Client: The target is the arsenical resistance operon trans-acting repressor ArsD, from Trichococcus.

Target sequence: MDIEYYVFDKTNAQSEKVEVAIEIMRSLSMYKDLFKDSNNYFLYSLKHSQKEFKENKDVWNLIETHGMDILPVVCIDKKIYKTKDVLSVEEMGALTNSAISYQIDDTSS

Starting antibody Fv, numbered sequentially along each chain: VH: QVQLQESGPGLVKPSQTLSLTCSFSGFSLSSIGMGVGWIRQPSGKGLEWLAHILWDDDKIYNPSLKSRLTISKDTSKNQVSLKITSVTAADTAVYFCAHYLRLHSTFPYWGQGTLVTVSS VL: DIQMTQSTSSLSASVGDRVTITCRASQSISKYLNWYQQKPGKAVKLLIYYASRLISGVPSRFSGSGSGTDYTLTISSLQQEDFATYFCQQSYTSRTTFGQGTKLEIK

Folding the sequences together gives this model.
Amino acid sequence: MDIEYYVFDKTNAQSEKVEVAIEIMRSLSMYKDLFKDSNNYFLYSLKHSQKEFKENKDVWNLIETHGMDILPVVCIDKKIYKTKDVLSVEEMGALTNSAISYQIDDTSS
Amino acid sequence: QVQLQESGPGLVKPSQTLSLTCSFSGFSLSSIGMGVGWIRQPSGKGLEWLAHILWDDDKIYNPSLKSRLTISKDTSKNQVSLKITSVTAADTAVYFCAHYLRLHSTFPYWGQGTLVTVSS
Amino acid sequence: DIQMTQSTSSLSASVGDRVTITCRASQSISKYLNWYQQKPGKAVKLLIYYASRLISGVPSRFSGSGSGTDYTLTISSLQQEDFATYFCQQSYTSRTTFGQGTKLEIK
């Protein structure tokens, strides 16, 4: 399965959901061989991945038609899966058949 | 290739502060999702997790030891430090540092460990 | 906190044996359980994550299973290099805990 994220470049105003999703994508990609993960993960940012943005006709058409507010866009196996959103931790786990654990533990409460 | 190495004092007197340093390569704590943890093993006993620190300076401590533990990082030096205050003979152990991944909450790469003995 | 109990501290076996090591959690951990191998003079090695998923390079004779509170590590045909101490770790909470270990010794 190919999972592609088309995102804005990082900003301080980026939502926590998007930051977590990017962290998950980078970790999955970096350690996919260690965990024997057969999926492929791609993270494209507008500033650094202009070629990849333009080569995906469906994504590029959405940008030209609806503007940059369509981002983030998630593609699964080259098909648009979500616009204006990223995969949740639960969705990523279900789609990739992975046990993804992103916990915020509160030891002081 | 990920590598970690512990360095410590070898011998510490009771009531003093034990200071440990983990030096690592093959990853950086400037990278999202990366962490380092400390685990100890008294002679002939099991593993006891002590603490871990993440790339974003989030710190988690073993609650039974939290009042005595301080974990810190120096991202530019690829080092993580652990301090344990007011040591006793019960703190005699082999101390390991290990690469912690928030992904799957695992320790995939460990140092060889360093023995610390608390003795008069 | 979640306590992890490995009820057997030491196990004797011969090369070729099928060996099972058990781990019990004090509450359900929903398969968030990892297995590690420790040999003297070598770095601790992660074998299995999420109860049953093998790490790259781990021989297929190793397998994990379980759910809820009860988990097992199985070696289907024991090899000379498998004599080691095995630890479980719950990864259900960020305040992770290890079992006390099971030493697998040559008979």

Consultant: All the structures and binding outcomes here are predictions, not measurements.

Client: What does heavy-chain L101S do?

Consultant: It is predicted to improve binding and becomes the best design so far. Leucine lies against target Y31 and F35, while the smaller serine reaches only Y31. The pose shifts: heavy-chain I32 gains a backbone hydrogen bond to target S27, and heavy-chain R102 loses its salt bridge to target E23. The benefit may come from this rearrangement rather than serine itself.

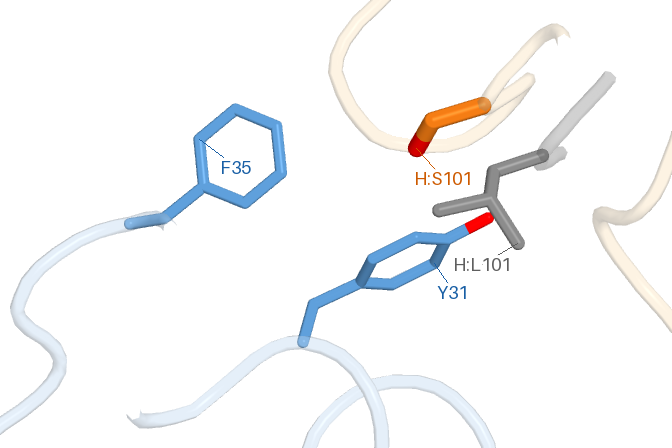
Heavy-chain L101S beside target Y31 and F35, with the old side chain gray, the new one orange and the target blue. In every panel, a dashed line is a polar contact in that particular model; some don't hold up in repeat predictions, and the text doesn't count them.

Client: And light-chain S94R?

Consultant: It scores level with the best design so far and is not kept. Serine has no stable contact, whereas the longer arginine reaches target Q103, apparently without net benefit.

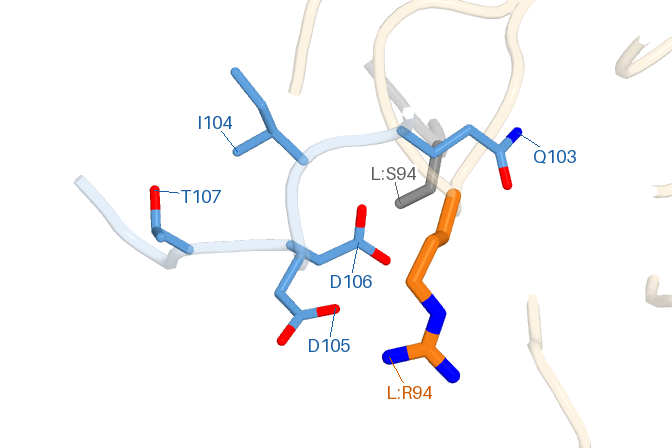
Light-chain S94R near target Q103 through T107.

Client: What about heavy-chain I32Y with Y100W?

Consultant: The pair is expected to enhance affinity, and both carry forward. Tyrosine keeps isoleucine's contacts with target V20, E23 and S27, trading Y102 for I24. Heavy-chain position 100 only grazes target Y31 with either ring. Nearby, heavy-chain L103 and S105 gain hydrogen bonds to the target A99 backbone. Neither substitution can be credited alone.

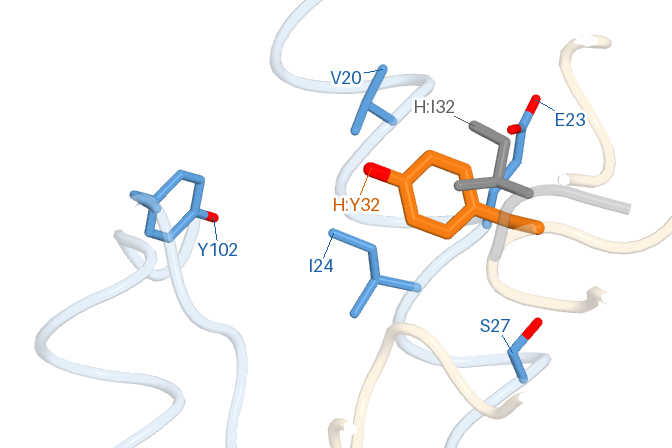
Heavy-chain I32Y with target V20, E23, I24, S27 and Y102.

Client: How does heavy-chain L103I fare with light-chain S91I?

Consultant: This trial scores below the best design so far. Heavy-chain I103 retains target S27, L28 and I100 but loses I24, perhaps because it branches closer to the backbone than leucine. Light-chain position 91 stays peripheral, brushing target Q103 instead of S101.

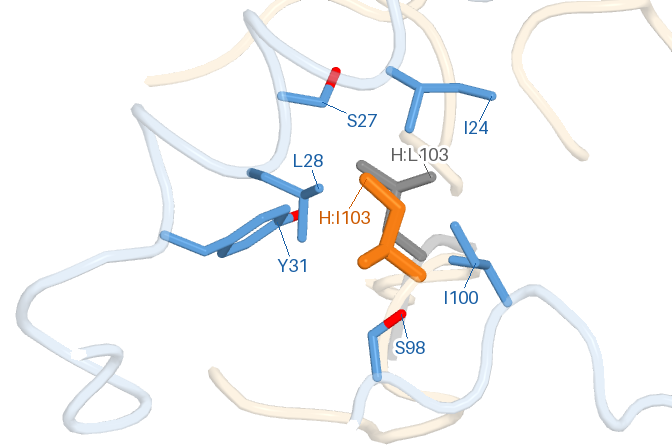
Heavy-chain L103I among target I24, S27, L28 and I100.

Client: What happens with heavy-chain Y32R and light-chain T93S?

Consultant: They are predicted to impair binding severely. Arginine keeps target E23 but gives up tyrosine's hydrophobic contacts with V20 and I24, along with the backbone hydrogen bond to S27. Serine loses threonine's hydrogen bond to target D105. Either loss could matter.

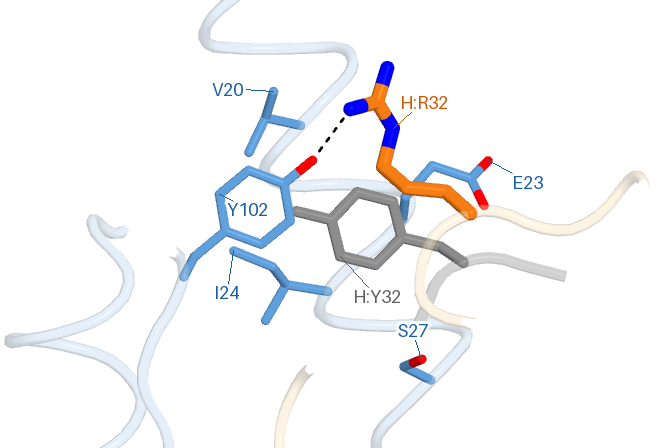
Heavy-chain Y32R beside target V20, E23, I24 and S27.

Client: And heavy-chain L103V?

Consultant: It is computed to be unfavorable in this design. Valine still meets target S27, L28 and I100, but no longer I24, and its backbone hydrogen bond moves from target A99 to I100. The shorter side chain probably fills this largely hydrophobic site less well in this pose.

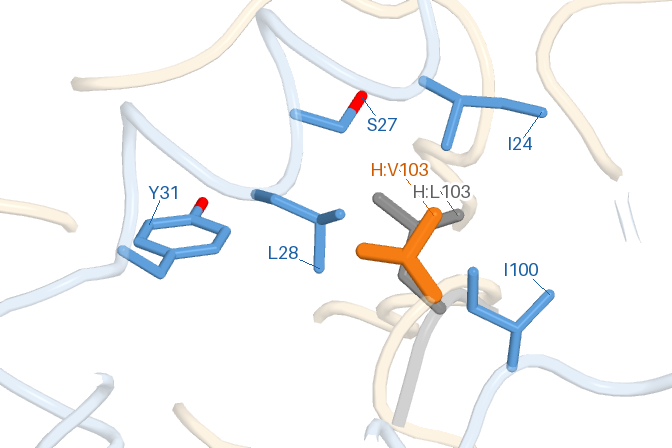
Heavy-chain L103V with target I24, S27, L28 and I100.

Client: What do heavy-chain S101F and H104T give?

Consultant: Predicted affinity is essentially unchanged, so neither is kept. Phenylalanine adds target S27 and F35 to serine's Y31 contact, while threonine retains target F35 but loses histidine's contact with Y31. Gaining one ring may offset losing the other.

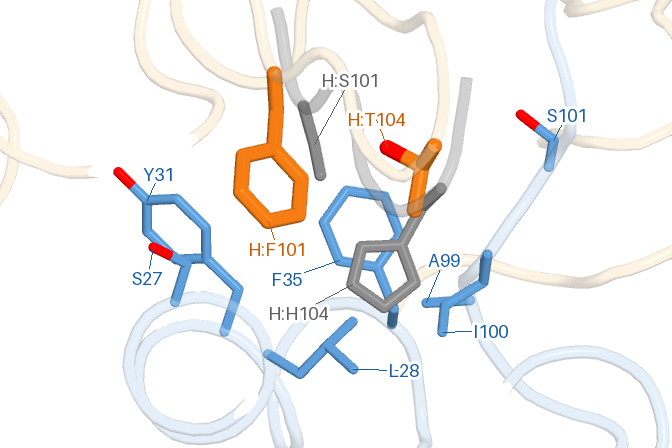
Heavy-chain S101F and H104T near target S27, Y31 and F35.

Client: How about heavy-chain L103A with light-chain I55R?

Consultant: These are expected to reduce affinity sharply. Alanine rests only against target L28, giving up leucine's packing with I24, S27 and I100. Arginine keeps target L34 but loses F35, and brings a charge to a nonpolar patch. Both thin the hydrophobic interface, a likely cause.

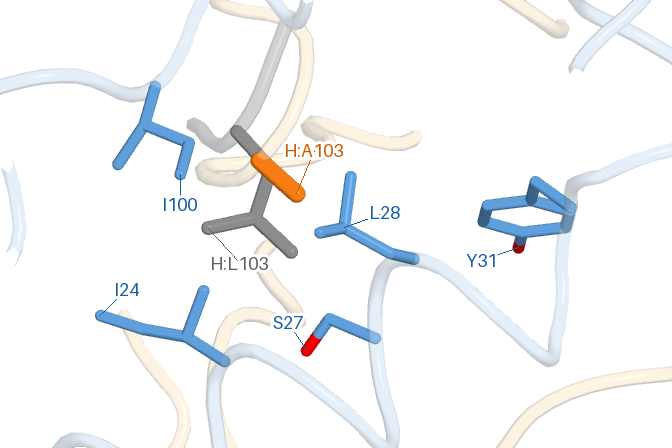
Heavy-chain L103A among target I24, S27, L28 and I100.

Client: And heavy-chain Y109H with light-chain S91R?

Consultant: That combination scores far below the best design so far. Tyrosine sits against target L34, which the smaller, more polar histidine merely skims. Arginine only brushes target S101 and I104, so it adds bulk and charge without an evident partner. The trial cannot separate these possible costs.

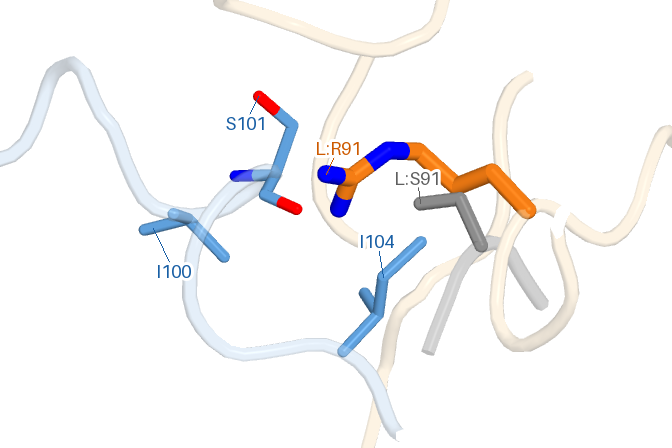
Light-chain S91R near target I100, S101 and I104.

Client: What comes of light-chain S56I and Y92L?

Consultant: Together they are predicted to impair binding. Isoleucine preserves serine's backbone hydrogen bond with target L34 and adds contacts with D33 and F35. Leucine, lacking tyrosine's ring and hydroxyl, loses both packing and a hydrogen bond with target Q103, which may outweigh those additions.

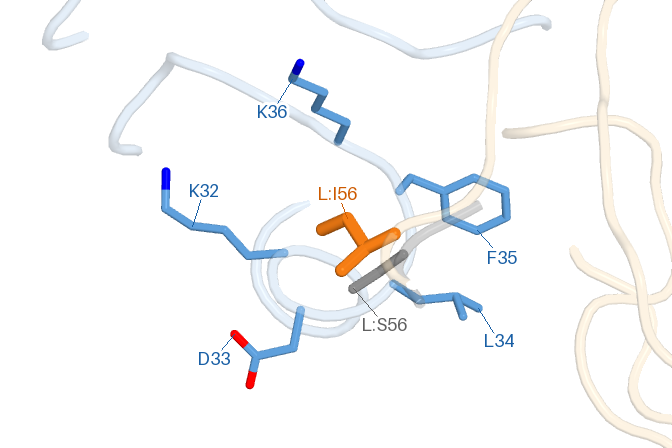
Light-chain S56I alongside target K32 through K36.

Client: What about heavy-chain Y32I, S101L and L103V together?

Consultant: The trio is computed to be favorable and becomes the best design so far. Heavy-chain I32 and L101 restore the starting residues: the isoleucine meets target I22 and E23, releasing V20 and I24, and the leucine again spans target Y31 and F35. Valine now reaches target I24 as well as S27, L28 and I100, and its backbone pairs with target S101 instead of A99. Heavy-chain R102 also regains its salt bridge to target E23. Since L103V alone is unfavorable, valine's fit seems to depend on how its neighbors position the loop.

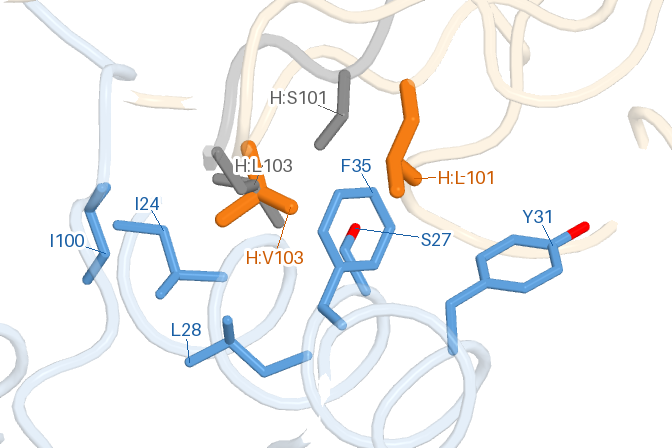
Heavy-chain S101L and L103V with target I24, L28, Y31, F35 and I100.

Client: How do heavy-chain F27R and S105I compare?

Consultant: They are computed to be neutral and are not carried forward. Arginine hydrogen-bonds to the backbone of target M30, which phenylalanine hardly reaches. Isoleucine replaces serine's hydrogen bonds to target S101 with simple packing, so gain and loss may cancel.

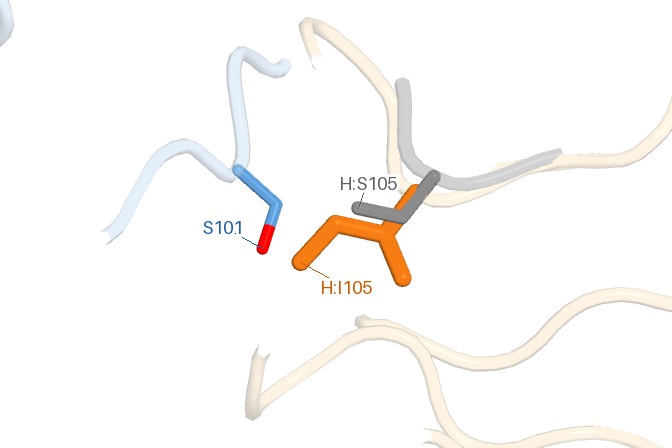
Heavy-chain S105I beside target S101.

Client: And heavy-chain S105L with light-chain R53P?

Consultant: Here the substitutions are expected to reduce affinity. Leucine lies against target S101 and Q103 but forfeits serine's hydrogen bonds. Proline loses all of arginine's stable contacts, including hydrogen bonds to target N97 and packing with A99. This target loop appears to prefer polar partners.

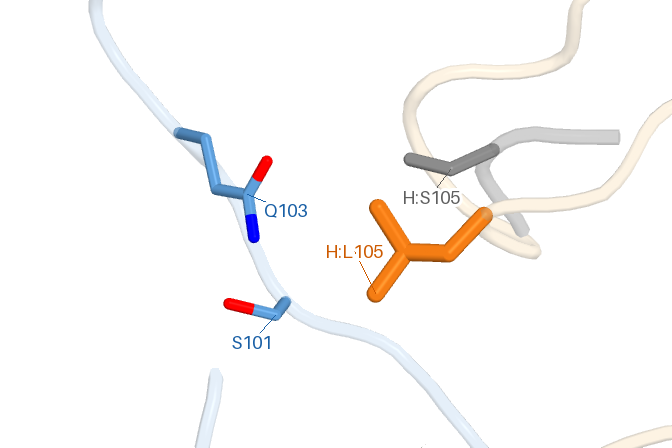
Heavy-chain S105L near target S101 and Q103.

Client: What does light-chain I55Q do?

Consultant: It is predicted to impair binding greatly. Isoleucine covers target L34 and F35, whereas polar glutamine keeps only L34. This single substitution isolates the position, and arginine there loses the same contact, suggesting that the patch needs a hydrophobic side chain.

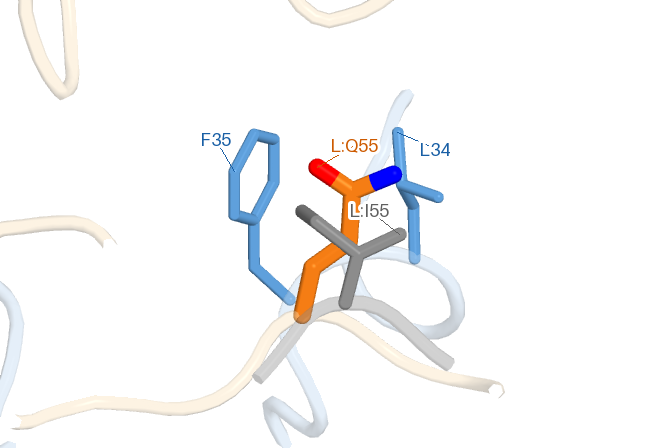
Light-chain I55Q beside target L34 and F35.

Client: What about heavy-chain G33R and V103N with light-chain L54E?

Consultant: The set is computed to be strongly unfavorable. Arginine reaches target I24 and glutamate forms a salt bridge with target K36, both from previously marginal positions. Asparagine hydrogen-bonds to target S27 but loses valine's contact with I24, and heavy-chain R102 loses its salt bridge to target E23. Placing an amide against target L28 and I100 is a plausible cost, though no substitution is isolated.

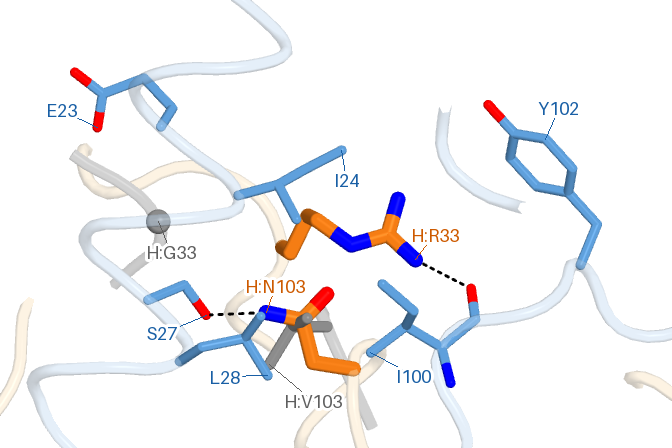
Heavy-chain G33R and V103N among target E23, I24, S27, L28 and I100.

Client: Which design is best overall?

Consultant: The one from the trial combining heavy-chain Y32I, S101L and L103V. It scores far above the start, with a confidently predicted interface, yet differs from it only by heavy-chain Y100W and L103V. The contacts do not explain what the tryptophan contributes, if anything.

Its sequence: VH: QVQLQESGPGLVKPSQTLSLTCSFSGFSLSSIGMGVGWIRQPSGKGLEWLAHILWDDDKIYNPSLKSRLTISKDTSKNQVSLKITSVTAADTAVYFCAHWLRVHSTFPYWGQGTLVTVSS VL: DIQMTQSTSSLSASVGDRVTITCRASQSISKYLNWYQQKPGKAVKLLIYYASRLISGVPSRFSGSGSGTDYTLTISSLQQEDFATYFCQQSYTSRTTFGQGTKLEIK

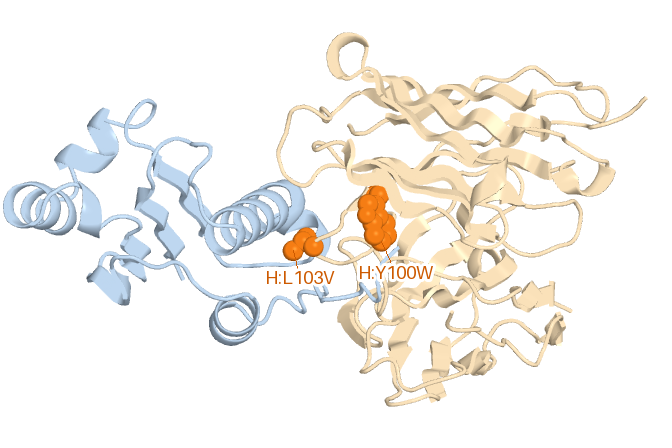
The final complex, with the target pale blue, the binder pale orange, and heavy-chain Y100W and L103V as orange spheres.

Client: So what does this target want from a binder?

Consultant: The predictions favor hydrophobic cover over two helical patches. Target Y31, L34 and F35 take aliphatic and aromatic partners: heavy-chain L101 and Y109, and light-chain Y49 and I55. The evidence is clearest for light-chain I55, while heavy-chain position 101 tolerates several sizes. Target I24 and L28, with neighboring I100, favor a branched nonpolar residue at heavy-chain 103, leucine or valine depending on the surrounding residues.

Around these patches, the favored design uses polar contacts: heavy-chain R102 with target E23, heavy-chain S105 with target S101, and light-chain R53 with target N97.

The predictions argue against a polar residue at light-chain 55. Less directly, because the substitutions come in combinations, they also disfavor alanine or asparagine at heavy-chain 103, arginine at heavy-chain 32, larger residues at light-chain 91, and removing heavy-chain Y109 or light-chain R53 or Y92. Added contacts at the rim do not appear to repay lost hydrophobic packing.